# Mutating a minibinder at its interface with adenylate kinase

Target, adenylate kinase from Actinomycetes: MIYLIGGPPRVGKSTLAWMLLDRAGLPGCPTDALVSMLQRAAPEHGVRHGTHPDKAVPAQPFLIEFIRASAEALDDSDPEDGYVIEGDIVTPAAATAAAGLGLPLASVFLGNAKLTPEHLRTAPDWLEGADDTTYREIATWVRDQSTALREACAVSGHVYIELGTGDTQGLERAYSTLVEWT

Starting binder, 67 residues: SETLALVPLFAKVQQLLARFSREERRGGFSSEQQEEFEEIVEAFENNHDLDEVYELMQEFIERFLRR

The two are predicted to dock like this:
Amino acid sequence: MIYLIGGPPRVGKSTLAWMLLDRAGLPGCPTDALVSMLQRAAPEHGVRHGTHPDKAVPAQPFLIEFIRASAEALDDSDPEDGYVIEGDIVTPAAATAAAGLGLPLASVFLGNAKLTPEHLRTAPDWLEGADDTTYREIATWVRDQSTALREACAVSGHVYIELGTGDTQGLERAYSTLVEWT
Amino acid sequence: SETLALVPLFAKVQQLLARFSREERRGGFSSEQQEEFEEIVEAFENNHDLDEVYELMQEFIERFLRR
């Protein structure tokens, strides 16, 4: 099974990926590794890091091929073999396209439509040392992306889970959605 | 495209790296295998020439797939 985790930054994707590794022994890759490889090896394709609106569009052919190849590399003799792919370029459109290829997928999309700059300040991460304007801009971008993602999931039939700060029950629902996938 | 052909090799190497990390915790790799593994990881992270990265990926995969 390939497990897809989508959503904007700072909404709990890496925490869920860690839960899958720790509890289910499911290894994974952040799509940031794919983006880094493409940005360095083939920058002409426009696949690059950042918070820009068209990030996922140029990445989609490479992401679908990554999903396909990851599924092919699974051990067919082990029904519990699986691989986690998580990142902000994992979109409902990409998951739909990959499912249309007949790939064995489970997917969940995480968002926080109420994320605040104050929440970001409690765990700055890559925002360490940024000014107040940057925190506000990132929080706004994550809220707007989360709202758009929720709507896209509703239209396409993908699972969206709204995660507030410290929402351990929401993370447990996301985990169960993936590991109980039928 | 030629770039798209790198993605299947990237996927195979990423899954081998995940298996290696599990086996390393169990003491499954020799010192020489661990050095080769770290060289491949460094090649991915440091953006070596595309042809070099491709050849390193293929060689690493062949050694592990033959086991």

The binder lays its first helix across a largely nonpolar patch formed by target Leu34, Met37, Phe62, Phe66 and Ala69, with the target's acidic Glu65 and Asp81 nearby. All structures and binding effects described here are computed, and none has been measured in the laboratory. Each step mutates the running best and is compared with it.

## The contact face of helix 1

Step 1 changes binder alanine 11 to isoleucine and arginine 19 to valine, and the design ranks far lower. Ala11 originally sits against target Phe66 and Ala69, while Arg19 forms a salt bridge with target Asp81. The mutant cannot be placed reliably on the target, so its contacts offer no explanation. Crowding by the branched isoleucine is plausible, but the lost charge may also matter.

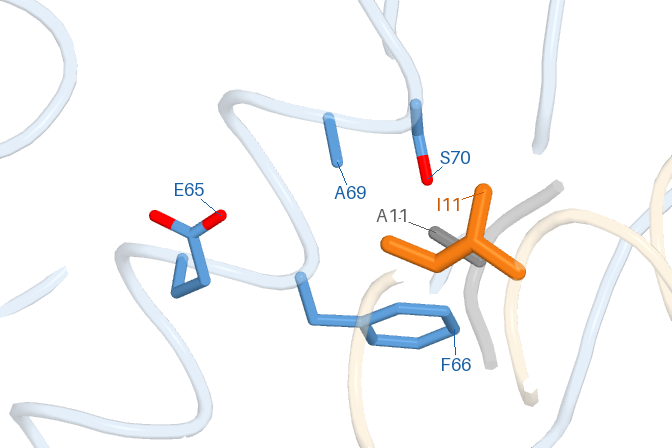
Binder alanine 11 to isoleucine near target Glu65, Phe66, Ala69 and Ser70, with the old side chain gray, the new one orange and target residues blue. Throughout, dashed lines are the polar contacts of just the one model drawn; the text counts only contacts that most of the models share.

Step 2 replaces binder threonine 3 with valine, giving a better predicted binder that becomes the running best. Thr3 touches target Ala42, Phe62 and His45, and hydrogen-bonds to the histidine. Valine, similar in shape but with a methyl in place of the hydroxyl, keeps Ala42 and Phe62 and gives up His45. A nonpolar group seems to suit this spot more than the hydrogen bond does.

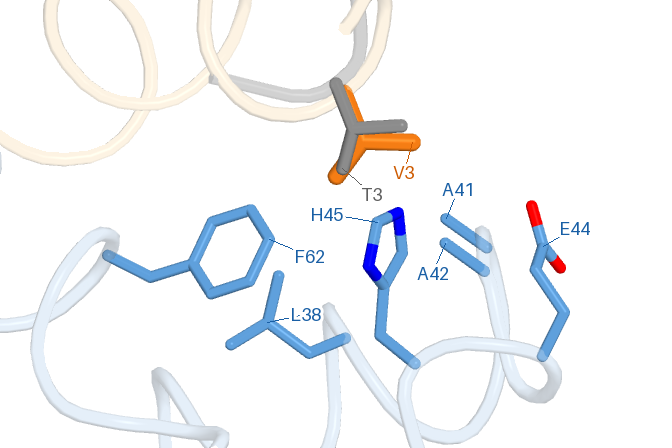
Binder threonine 3 to valine, with target Ala42, His45 and Phe62.

Step 3 pairs binder alanine 11 to leucine with arginine 22 to leucine, and the modelled interaction gets much weaker. Leu11 retains alanine's partners and extends to target Ser70 and Tyr83, while binder Gln15 loses its contacts with Ser70, Ala73 and Tyr83. The larger residue may be displacing its neighbor. Meanwhile, Arg22's hydrogen bond to the backbone of target Gly25 disappears, and Leu22 only grazes target Leu21. Either mutation could be responsible.

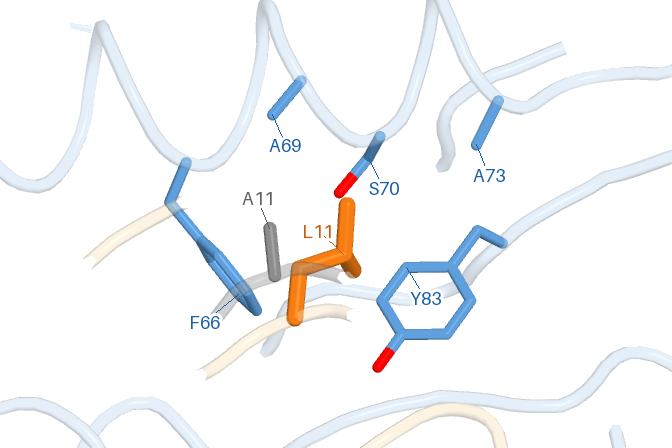
Binder alanine 11 to leucine, with target Phe66, Ala69, Ser70 and Tyr83.

## The middle and far end of helix 1

In step 4, binder glutamine 15 goes to valine and arginine 19 to tryptophan. The pair ranks higher and is carried forward. Gln15 lies against target Ala73 and Tyr83 and hydrogen-bonds to the Ser70 backbone; valine meets the same residues through nonpolar contact. Trp19 gives up arginine's salt bridge to target Asp81 and only brushes Pro27 in this model. That salt bridge is therefore dispensable here, although the gain cannot be assigned to either mutation alone.

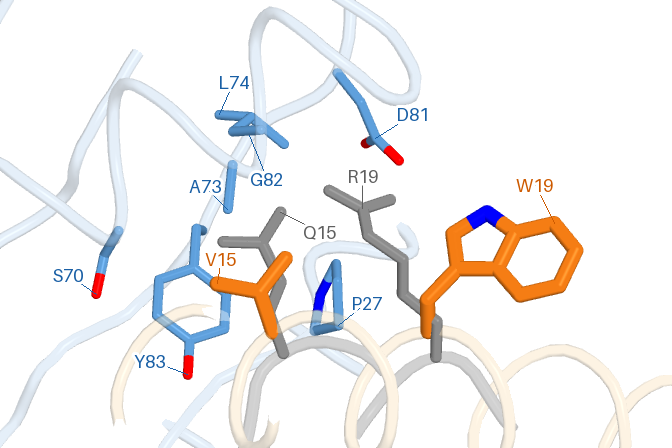
Binder glutamine 15 to valine and arginine 19 to tryptophan, with target Pro27, Ser70, Ala73, Asp81 and Tyr83.

Step 5, binder arginine 25 to valine, is expected to reduce affinity and is not kept. Arg25 reaches target Asp22 to form a salt bridge, whereas the short, uncharged valine makes no lasting contact with the target. Since nothing else is mutated, this charge pair at the end of the site appears to contribute.

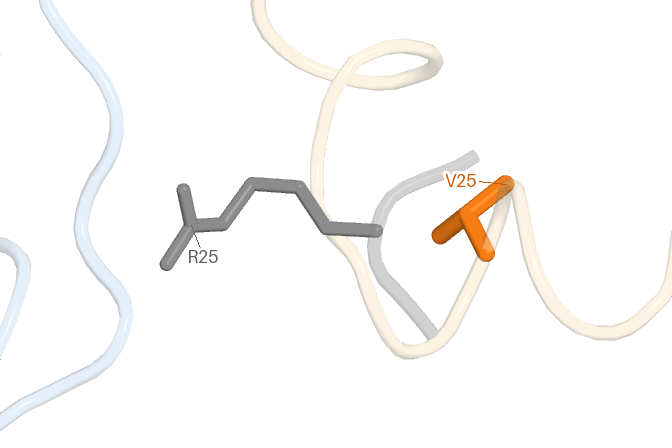
Binder arginine 25 to valine, with the old binder overlaid on the new pose and no target residue near enough to draw.

Step 6 changes binder phenylalanine 10 to valine and glutamine 14 to lysine, and the result ranks worse. Phe10 covers target Ala33, Leu34, Met37 and Phe66, but valine reaches only Met37, probably leaving this hydrophobic patch underfilled. Lys14 keeps glutamine's contact with target Cys29, loses Phe66 and brings a charge to largely nonpolar surroundings. A new salt bridge between binder Lys12 and target Glu72 does not make up the difference.

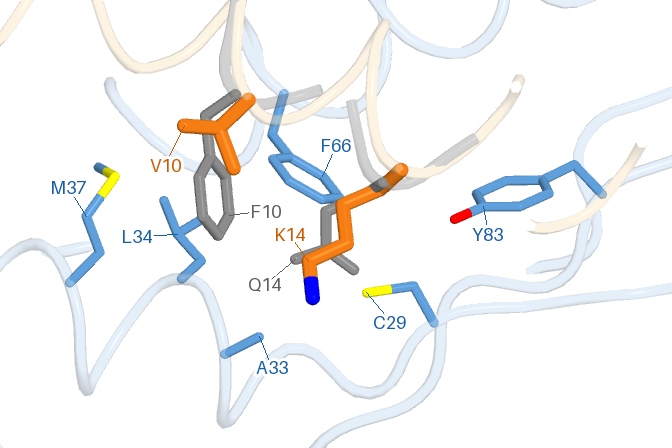
Binder phenylalanine 10 to valine and glutamine 14 to lysine, with target Cys29, Ala33, Leu34, Met37 and Phe66.

## The opening turns of helix 1

With binder leucine 4 to methionine and proline 8 to arginine in step 7, the modelled interaction gets stronger, and both mutations join the running best. The longer Met4 adds target Pro61 to leucine's contacts with Phe62 and Glu65. Pro8 merely rests on Glu65, whereas Arg8 forms a salt bridge with it and also touches Ala69, despite the like charge of target Arg68 close by. Removing a proline may also steady the helix. These possible benefits are not tested separately.

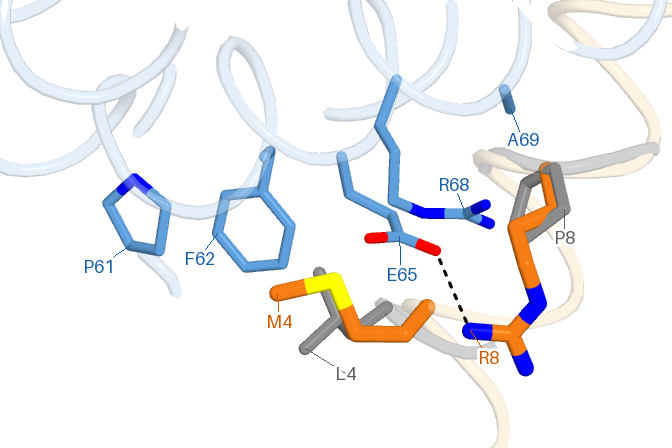
Binder leucine 4 to methionine and proline 8 to arginine, with target Pro61, Phe62, Glu65, Arg68 and Ala69.

Step 8 combines binder leucine 6 to isoleucine, arginine 8 to glutamine and alanine 11 to tryptophan, yielding a much poorer predicted binder. No dependable bound arrangement emerges, so only the old contacts can be read. Leu6 lies on target Met37, Arg8 pairs with Glu65, and Ala11 fits against Phe66 and Ala69. Glutamine cannot form the salt bridge, and tryptophan is probably too bulky. Every enlargement of Ala11 has accompanied a large drop, though always alongside other mutations.

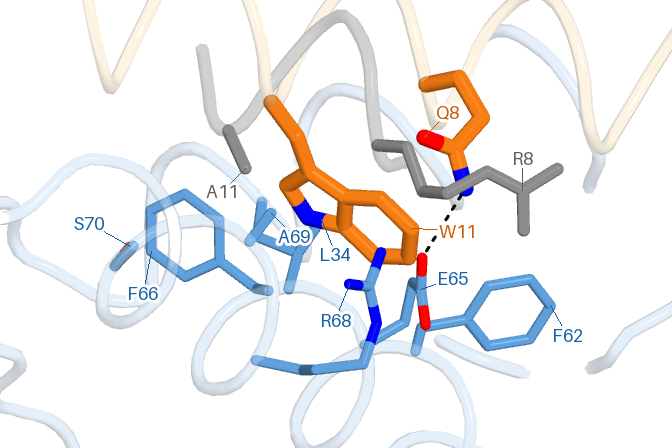
Binder alanine 11 to tryptophan and arginine 8 to glutamine, with target Glu65, Phe66, Arg68 and Ala69.

Step 9 changes binder glutamate 2 to arginine, phenylalanine 10 to leucine and arginine 63 to lysine. This design ranks better and becomes the running best. Leu10 preserves phenylalanine's contacts with target Ala33, Leu34, Met37 and Phe66, so an aromatic ring seems unnecessary if the side chain reaches far enough. Arg2 skims target Ala41, where glutamate had no stable contact, and position 63 stays off the interface. Elsewhere, binder Trp19 gains a hydrogen bond to target Asp81, and binder Ala18 meets target Gly28. The contacts do not single out a cause.

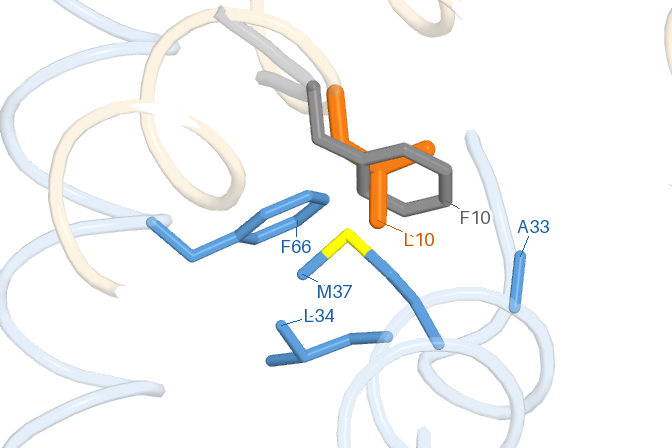
Binder phenylalanine 10 to leucine, with target Ala33, Leu34, Met37 and Phe66.

## Both ends of the contact face

Step 10 makes binder leucine 6 to methionine together with arginine 25 to valine, and ranks far lower. Met6 keeps leucine's contact with target Met37 and adds Ala41. Val25, however, loses the Asp22 salt bridge and arginine's packing against target Trp18 and Leu21, while binder Trp19 comes away from target Pro27 and Ser77. Val25 is unfavorable by itself in step 5, so it likely explains part of the drop, leaving methionine's effect uncertain.

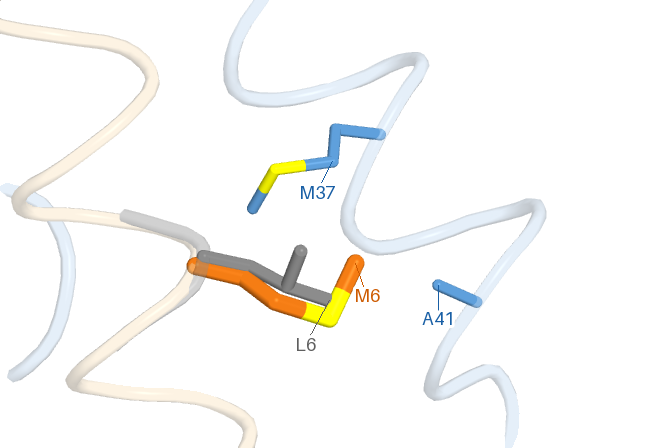
Binder leucine 6 to methionine, with target Met37 and Ala41.

Step 11 introduces binder arginine 2 to phenylalanine, arginine 8 to asparagine and lysine 12 to phenylalanine, which together are expected to reduce affinity sharply. Asn8 still touches target Ala69 but trades the Glu65 salt bridge for a hydrogen bond. Phe2 loses the light contact with target Ala41. Phe12 lies against target Glu72 and Ala73, where lysine only grazed the alanine. The added aromatic contact does not rescue the design, and the lost charge pair is a plausible but unisolated cause.

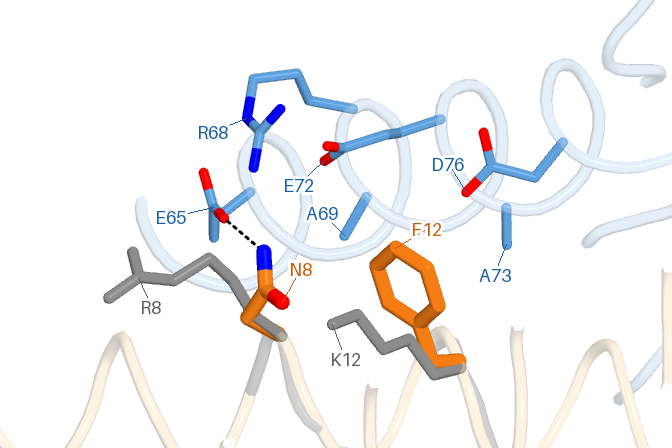
Binder arginine 8 to asparagine and lysine 12 to phenylalanine, with target Glu65, Ala69, Glu72 and Ala73.

In step 12, binder alanine 18 to glycine accompanies arginine 25 to valine, and the modelled interaction gets weaker. Ala18 nestles against target Pro27 and Gly28, while glycine, lacking the methyl group, scarcely reaches Pro27. Val25 again leaves the target, and binder Trp19 loses its hydrogen bond to target Asp81. Glycine can destabilize helices, but with Val25 present no separate cost is established.

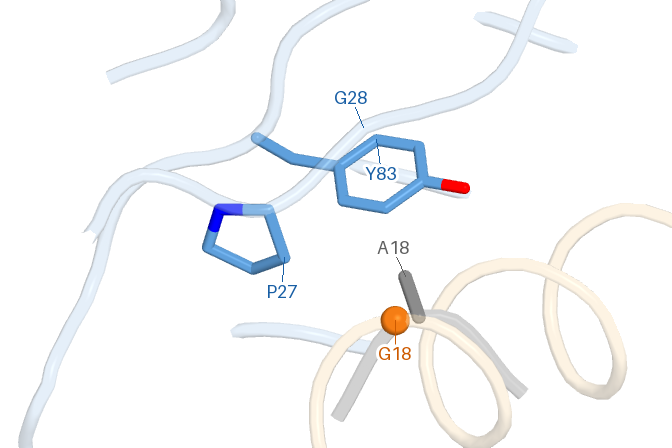
Binder alanine 18 to glycine, with target Pro27, Gly28 and Tyr83.

## Helices 2 and 3 and their connecting loop

Step 13, binder phenylalanine 37 to tyrosine, leaves the ranking about the same, and the running best stands. Neither side chain at this helix 2 position holds a contact with the target, which probably explains why the extra hydroxyl matters little.

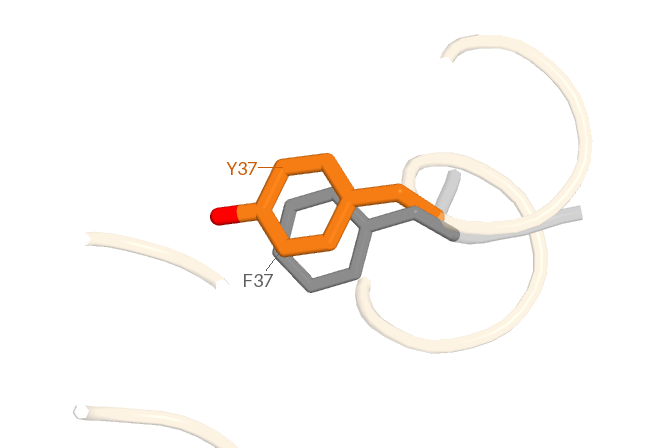
Binder phenylalanine 37 to tyrosine, with no target residue near enough to draw.

Step 14 couples binder arginine 25 to valine with asparagine 47 to glycine, and the design ranks far worse. Loop position 47 has no persistent target contact before or after. Val25 loses target Trp18, Leu21 and Asp22, and the hydrogen bonds from binder Trp19 to target Asp81 and from binder Arg22 to target Gly25 also vanish. Arg25 may help hold this whole end of the helix in place.

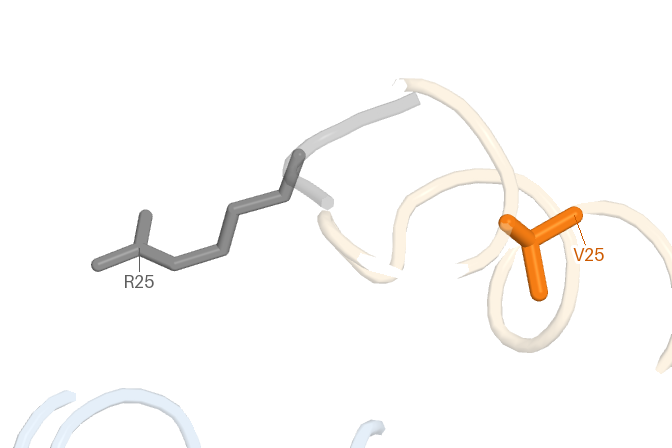
Binder arginine 25 to valine, shown by superposing the old binder on the new pose, with no target residue in drawing range.

Step 15 changes binder asparagine 47 to glycine and glutamate 55 to alanine. Predicted binding is essentially unchanged, and neither mutation is kept. Neither the loop residue nor position 55 in helix 3 engages the target in either form. The tolerance of Gly47 here points to Val25 as the likelier cause of the drop in step 14.

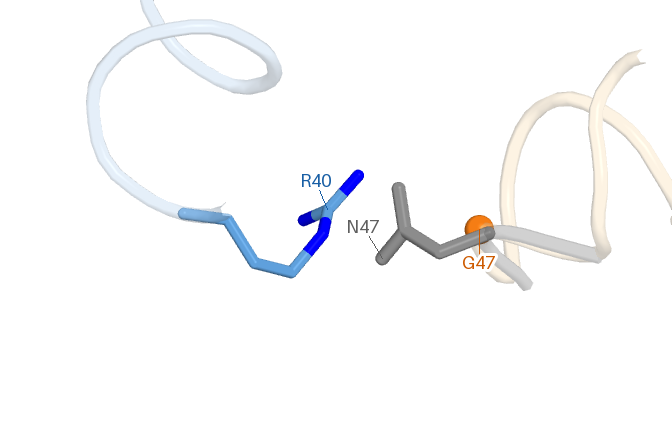
Binder asparagine 47 to glycine, with target Arg40.

## What the target wants from a binder

The best design overall comes from step 9 and carries the mutations of steps 2, 4, 7 and 9. It ranks far higher than the start, and its interface is predicted with confidence.

Final binder: SRVMALVRLLAKVQVLLAWFSREERRGGFSSEQQEEFEEIVEAFENNHDLDEVYELMQEFIEKFLRR

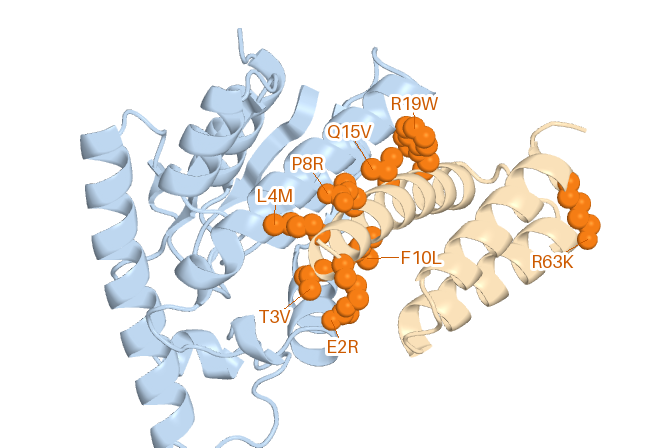
The final complex, with the target pale blue, the binder pale orange and side chains that differ from the start as orange spheres.

The predictions favor a single contact helix with a well-fitted nonpolar face. Binder Val3, Met4, Leu6, Val7 and Leu10 cover the patch around target Leu34, Met37, Phe62 and Phe66, with position 10 apparently needing more reach than valine offers. Position 11 seems best left as alanine. Further along, binder Val15 meets target Ala73 and Tyr83, Ala18 fits against Pro27, and Trp19 lies on Pro27, Leu74 and Ser77 while hydrogen-bonding to Asp81.

Around this face, the models favor long, positive side chains opposite the target's acids: binder Arg8 with Glu65, Arg22 with Asp81 and Arg25 with Asp22. Only Val3 and Arg25 are supported by single mutations, and the other preferences are inferred from combinations or contacts. The predictions argue against bulk at position 11, a short side chain at position 10 and removal of these arginines, and show no clear gain from the mutations tried away from the contact helix.